Biochemist: What are we starting from?

The target, an FxLYD domain-containing protein from Niallia: MWNSVTNDTSVATVATNTPKTSKGTLVLEDTNCKSDGEYTYMTGFVKNIDDYSHSFIELKGVLKDSQGNVLNTETTYAVGSEQLQPNERKDYEIMMQTVEGSSDCSYSISNFD

The starting minibinder, 63 residues long: VSRSDEDLTRDELIEEMARLFRESPFRFSRAEVEVFEELLTEPDVSPDDARRFYDFFVRKVRA

Folding the sequences together gives this model.
Amino acid sequence: MWNSVTNDTSVATVATNTPKTSKGTLVLEDTNCKSDGEYTYMTGFVKNIDDYSHSFIELKGVLKDSQGNVLNTETTYAVGSEQLQPNERKDYEIMMQTVEGSSDCSYSISNFD
Amino acid sequence: VSRSDEDLTRDELIEEMARLFRESPFRFSRAEVEVFEELLTEPDVSPDDARRFYDFFVRKVRA
């Protein structure tokens, strides 16, 4: 039974891999994180997969160590008052001071209109 | 009146953001500069939107 609820014990892990945000609004693409030694740059694109335009798209970047402790956070606007139209994407860059011992970057869309 | 920045008009907020950028350009990423420049070219930017961006600028400079 390929769609049975009980037989999908292994499928429980699948619930994490298709967020496309279900109906979706915004997604991040081509994310990258690198440091020049003084500043850490988190780059990529935010894409509007919604049927409506969105503005004031705010992103949050988090710098962590190998134990998952948060070492630094920073926010940025990828889009200001300009409207990001359906199927458009915009490059973004979150710039923060590098913290010694950092090893992981994570990102989220924190707000949008 | 010498009120705080809470009473700044839209145009005053935009001018103050330009001043903060000139004083501390290294605090802003290239993408943030682009967003600010687009804000400057939008004649219909609301006072509320200008305020949102001004608060972001102040945070960047003070951090």

Structural biologist: All structures and binding changes here come from computer prediction, not measurement. The binder lays its second and third helices across the target's strands. Binder Ser29 and Arg30 hydrogen-bond with target Glu93, while binder Phe53 and Phe56 rest against target Tyr77. Binder Glu34, Arg52 and Lys60 form salt bridges with target Lys90, Asp113 and Glu74, respectively.

Biochemist: Does serine 29 to arginine, with arginine 59 to methionine, help or hurt?

Structural biologist: It hurts predicted binding badly, leaving no reliable pose. Arginine may be too bulky where serine meets the backbone of target Glu93, and methionine cannot reproduce Arg59's hydrogen bond to target Thr75.

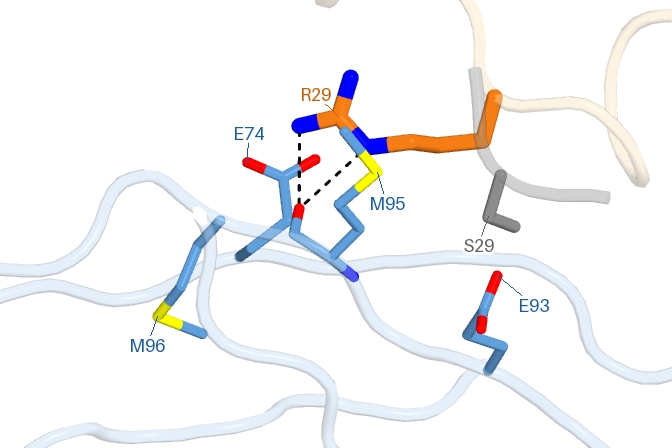
Serine 29 to arginine near target Glu74, Glu93 and Met95, with the old side chain gray, the new one orange and target residues blue. The close-ups each come from a single predicted structure, whose polar contacts are dashed; the discussion ignores those that don't recur across predictions.

Biochemist: How would you classify valine 35 to alanine with glutamate 38 to glutamine?

Structural biologist: Affinity-reducing, by prediction, with an uncertain pose. Glutamine should ease repulsion from target Glu82, but alanine trims a side chain that touches target Val79, which may cost more.

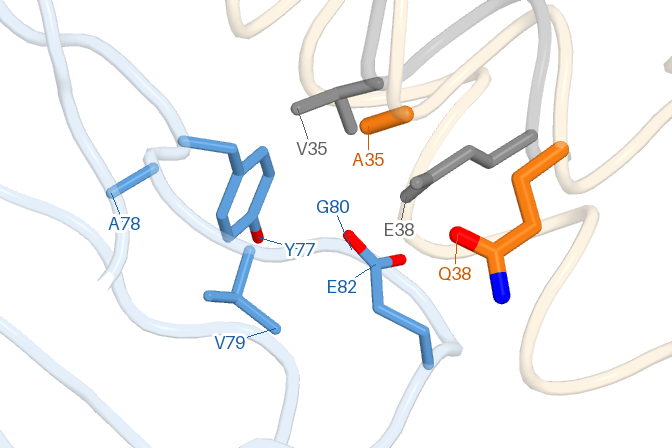
Valine 35 to alanine and glutamate 38 to glutamine near target Val79, Gly80 and Glu82.

Biochemist: With leucine 39 to glutamate and arginine 52 to glutamate, does the binder hold on differently?

Structural biologist: Yes, its modelled hold is far weaker, and its placement doubtful. Leu39 only grazes target Ser81, but Arg52 pairs with target Asp113, so reversing that charge probably brings repulsion.

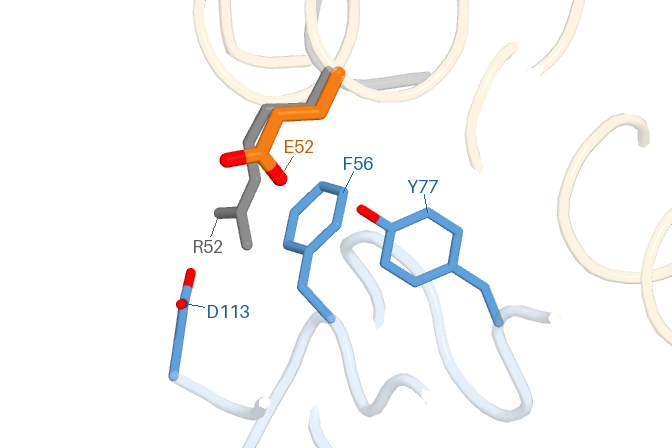
Arginine 52 to glutamate, overlaid on the earlier pose, near target Phe56 and Asp113.

Biochemist: Is alanine 31 to serine with phenylalanine 56 to tyrosine an improvement?

Structural biologist: Yes, a large predicted improvement, and both changes carry forward. Ser31 trades alanine's contact with target Tyr92 for a hydrogen bond to the backbone of target Glu93. Tyr56 stays against target Tyr77 and hydrogen-bonds to target Thr75. Target Thr76 also switches hydrogen-bond partner from binder Glu32 to Ser29. Both new hydroxyls seem to suit these polar strands, though their contributions cannot be separated.

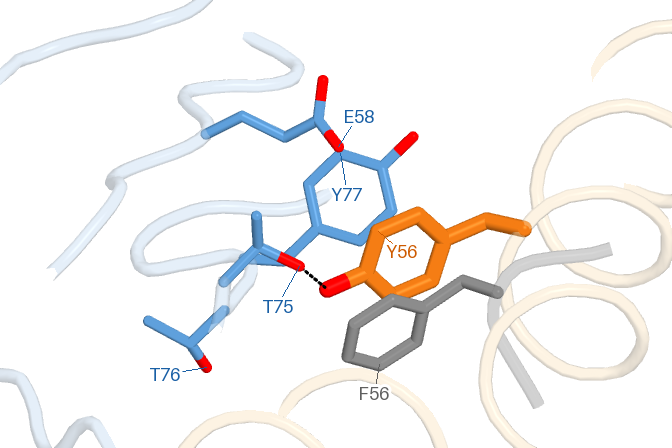
Phenylalanine 56 to tyrosine near target Thr75, Thr76 and Tyr77.

Biochemist: Does phenylalanine 28 to tyrosine, with phenylalanine 53 to arginine, help or hurt?

Structural biologist: It hurts greatly in the prediction, and no convincing pose emerges. Phe28 only brushes target Met95, whereas Phe53 nestles among target Phe56, Tyr77, Gly80 and Ser81. A flexible, charged chain probably replaces that ring poorly.

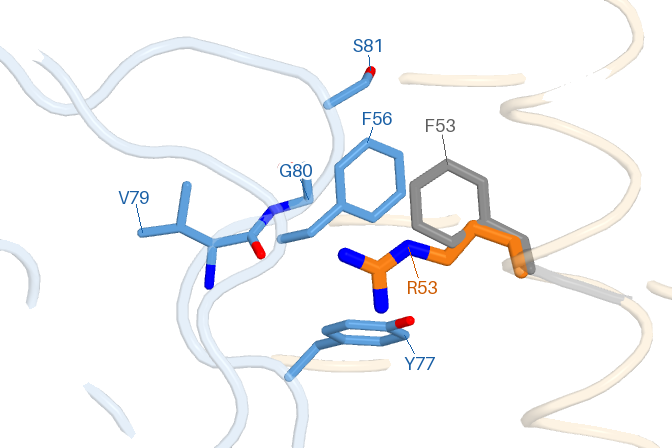
Phenylalanine 53 to arginine, overlaid on the earlier pose, near target Phe56, Tyr77 and Ser81.

Biochemist: Where does the mutant with phenylalanine 26 to valine and tyrosine 56 to isoleucine fall?

Structural biologist: Its expected affinity is sharply reduced. Val26 loses the light touch on target Tyr39 and Met95. Ile56 still meets target Tyr77 but cannot hydrogen-bond to Thr75, and binder Ser29 loses its bond to target Thr76. Greasy contact alone seems insufficient here.

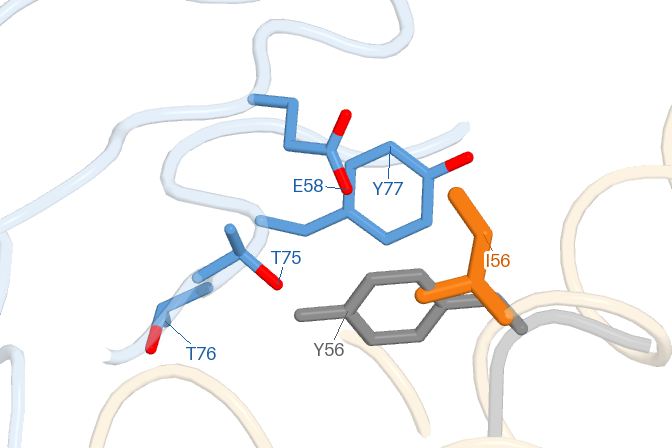
Tyrosine 56 to isoleucine near target Thr75, Thr76 and Tyr77.

Biochemist: Do valine 35 to tyrosine and arginine 52 to tyrosine alter the grip?

Structural biologist: Yes, the predicted grip is much weaker, with no dependable pose. A ring may crowd Val35's place against target Tyr77 and Gly80, and Tyr52 lacks the charge to pair with target Asp113.

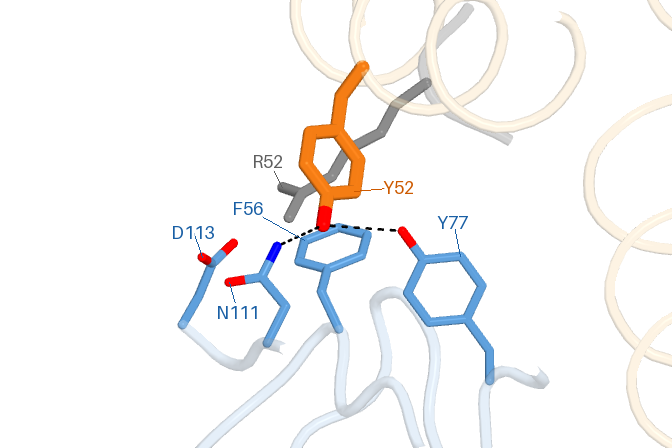
Arginine 52 to tyrosine near target Phe56, Asn111 and Asp113.

Biochemist: Does phenylalanine 53 to tryptophan with lysine 60 to glycine beat the best design so far?

Structural biologist: No, it is a big computed step backward, and the pose is unresolved. Tryptophan may overfill Phe53's niche. Glycine removes the side chain that reaches target Glu74 and the backbone of Thr75, and could loosen the third helix.

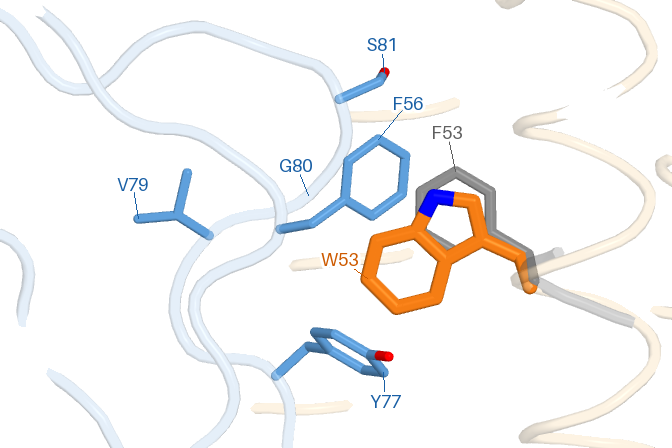
Phenylalanine 53 to tryptophan near target Phe56, Tyr77 and Gly80.

Biochemist: Do phenylalanine 26 to methionine and serine 29 to methionine help or hurt?

Structural biologist: They hurt modelled binding severely. Met26 finds no stable partner. Met29 touches target Glu74, Thr76, Ile94 and Met95, but serine's hydrogen bonds disappear, as do binder Arg30's links to target Asp91 and Glu93. As with arginine at 29, bulk may disrupt a close polar fit.

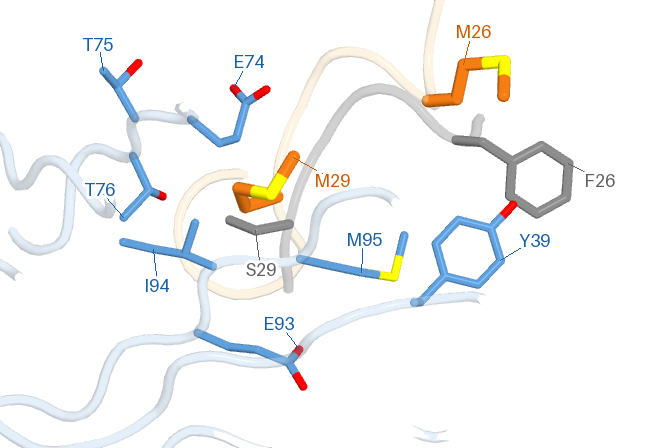
Serine 29 to methionine and phenylalanine 26 to methionine near target Tyr39, Thr76, Glu93 and Met95.

Biochemist: How do you class glutamate 32 to alanine with lysine 60 to aspartate?

Structural biologist: Strongly affinity-reducing in the prediction, without a trustworthy pose. Alanine shortens a side chain lying against target Thr76, and aspartate likely repels target Glu74, which lysine attracts.

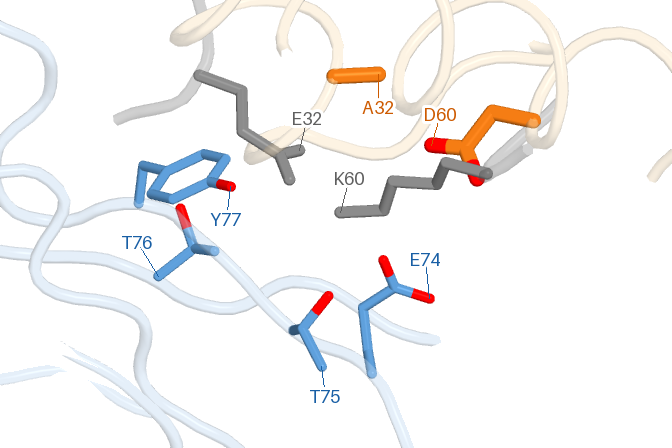
Lysine 60 to aspartate and glutamate 32 to alanine near target Glu74 and Thr76.

Biochemist: Is the hold different with arginine 52 to valine and phenylalanine 53 to histidine?

Structural biologist: Yes, it is predicted to loosen. Val52 still touches target Phe56 but loses the bridge to Asp113. His53 hydrogen-bonds to the backbone of target Ser81 but leaves Tyr77. The new bond apparently cannot cover those losses.

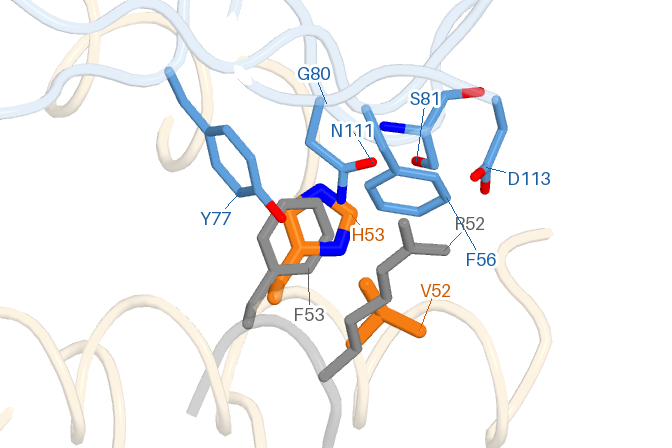
Phenylalanine 53 to histidine and arginine 52 to valine near target Phe56, Tyr77, Ser81 and Asp113.

Biochemist: Is phenylalanine 26 to arginine with alanine 63 to glutamine an advance?

Structural biologist: Yes, a predicted improvement, and both changes are kept. Where phenylalanine merely skims the surface, Arg26 lies against target Tyr39 and forms a salt bridge with target Glu38. Gln63 just reaches target Glu74, which alanine does not. The new charge pair looks the likelier cause.

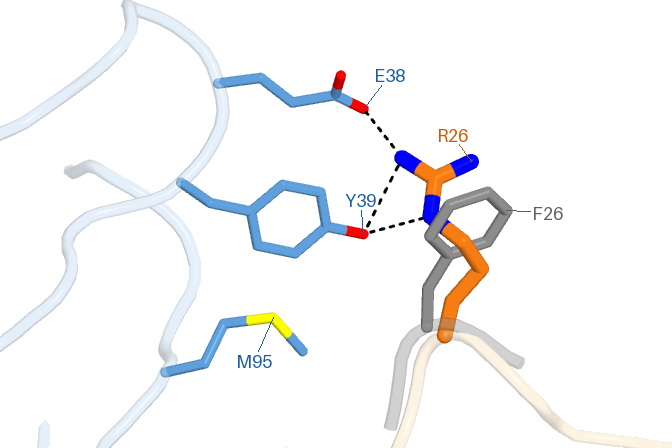
Phenylalanine 26 to arginine near target Glu38, Tyr39 and Met95.

Biochemist: Does glutamate 38 to valine, with phenylalanine 53 to tyrosine, help or hurt?

Structural biologist: It hurts, by prediction. Valine removes a negative charge near target Glu82, and Tyr53 gains hydrogen bonding to target Ser81. Like histidine, however, it loses target Tyr77, suggesting that ring contact matters more.

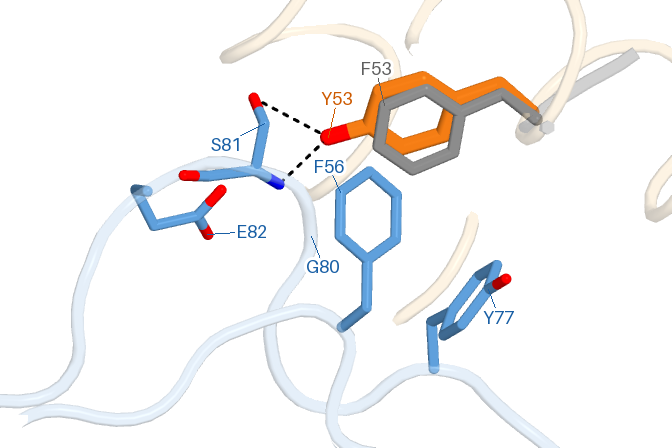
Phenylalanine 53 to tyrosine near target Phe56, Tyr77 and Ser81.

Biochemist: Which category fits leucine 39 to methionine with alanine 50 to valine?

Structural biologist: Affinity-reducing, as computed. Neither position steadily touches the target before or after, so the contacts don't explain it.

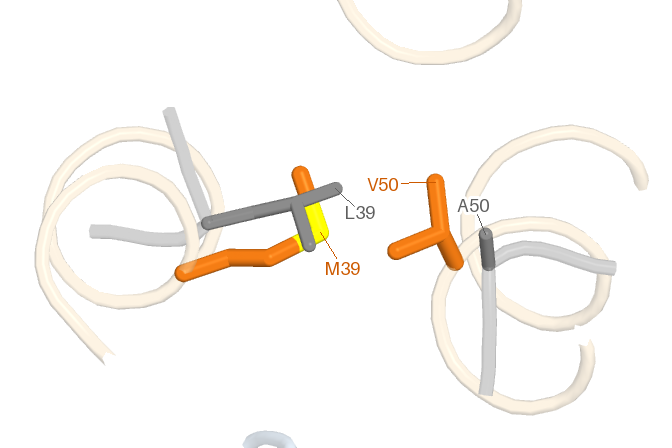
Leucine 39 to methionine and alanine 50 to valine, with no target residue close enough to draw.

Biochemist: Does glutamate 32 to leucine, again with leucine 39 to methionine, affect the hold?

Structural biologist: Yes, the expected hold weakens. Position 32 shifts from target Thr76 to Tyr77, and binder Phe53 loses target Ser81, though other contacts form. Met39 remains out of contact, but it appears in both this mutant and the previous one, so leucine may not be responsible.

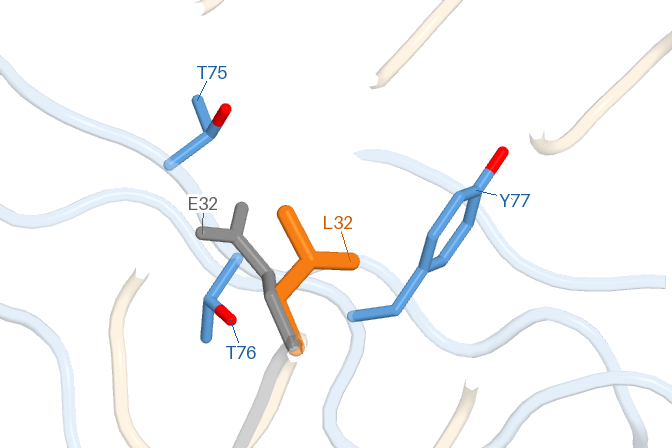
Glutamate 32 to leucine near target Thr75, Thr76 and Tyr77.

Biochemist: Does glutamate 42 to aspartate with glutamine 63 to arginine improve on the best design so far?

Structural biologist: No, it is predicted to be on par, so neither change stays. Asp42 keeps a negative charge near target Glu82. Arg63 turns a faint contact with target Glu74 into a salt bridge, perhaps adding little because binder Lys60 already pairs there.

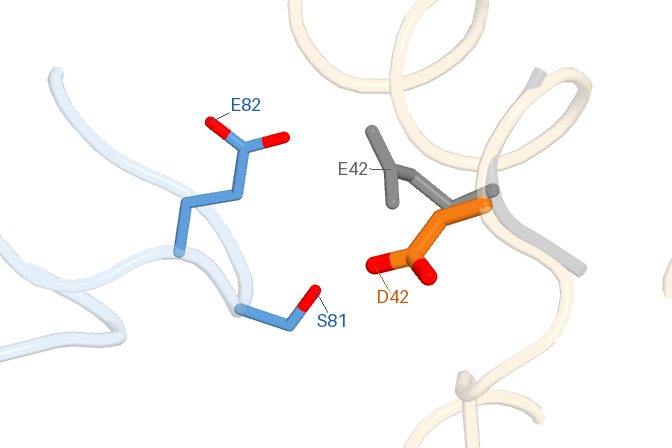
Glutamate 42 to aspartate near target Ser81 and Glu82.

Biochemist: Which design comes out best overall?

Structural biologist: The one combining phenylalanine 26 to arginine, alanine 31 to serine, phenylalanine 56 to tyrosine and alanine 63 to glutamine. It is predicted to bind far better than the start, with a confidently modelled interface.

Its sequence: VSRSDEDLTRDELIEEMARLFRESPRRFSRSEVEVFEELLTEPDVSPDDARRFYDYFVRKVRQ

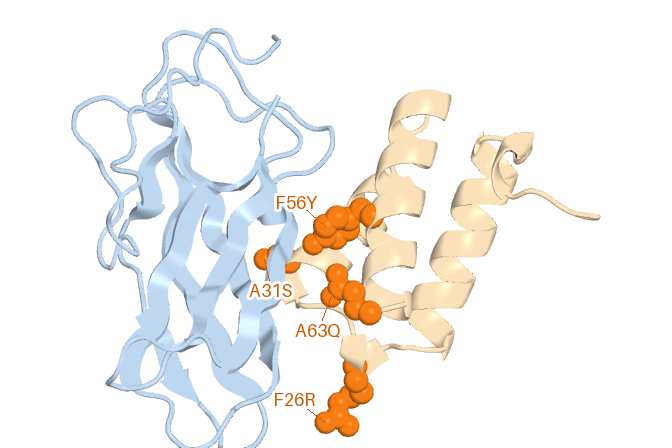
The whole final complex, with the target pale blue, the binder pale orange and side chains differing from the start as orange spheres.

Biochemist: So what does this target want from a binder?

Structural biologist: Changes come in pairs, so single-position preferences are inferences. The predictions favor small hydrogen-bonding residues at binder positions 29 and 31, beside target Glu93, and a compact valine at 35. They favor phenylalanine at 53 and tyrosine at 56, both against target Tyr77, with the tyrosine also bonding to Thr75. Positive side chains at 26, 52 and 60 match target Glu38, Asp113 and Glu74, while binder Glu34 pairs with target Lys90.

They argue against bulk at 29 or 35, losing or reversing the charge at 52 or 60, and trading Phe53's contact with target Tyr77 for hydrogen bonds.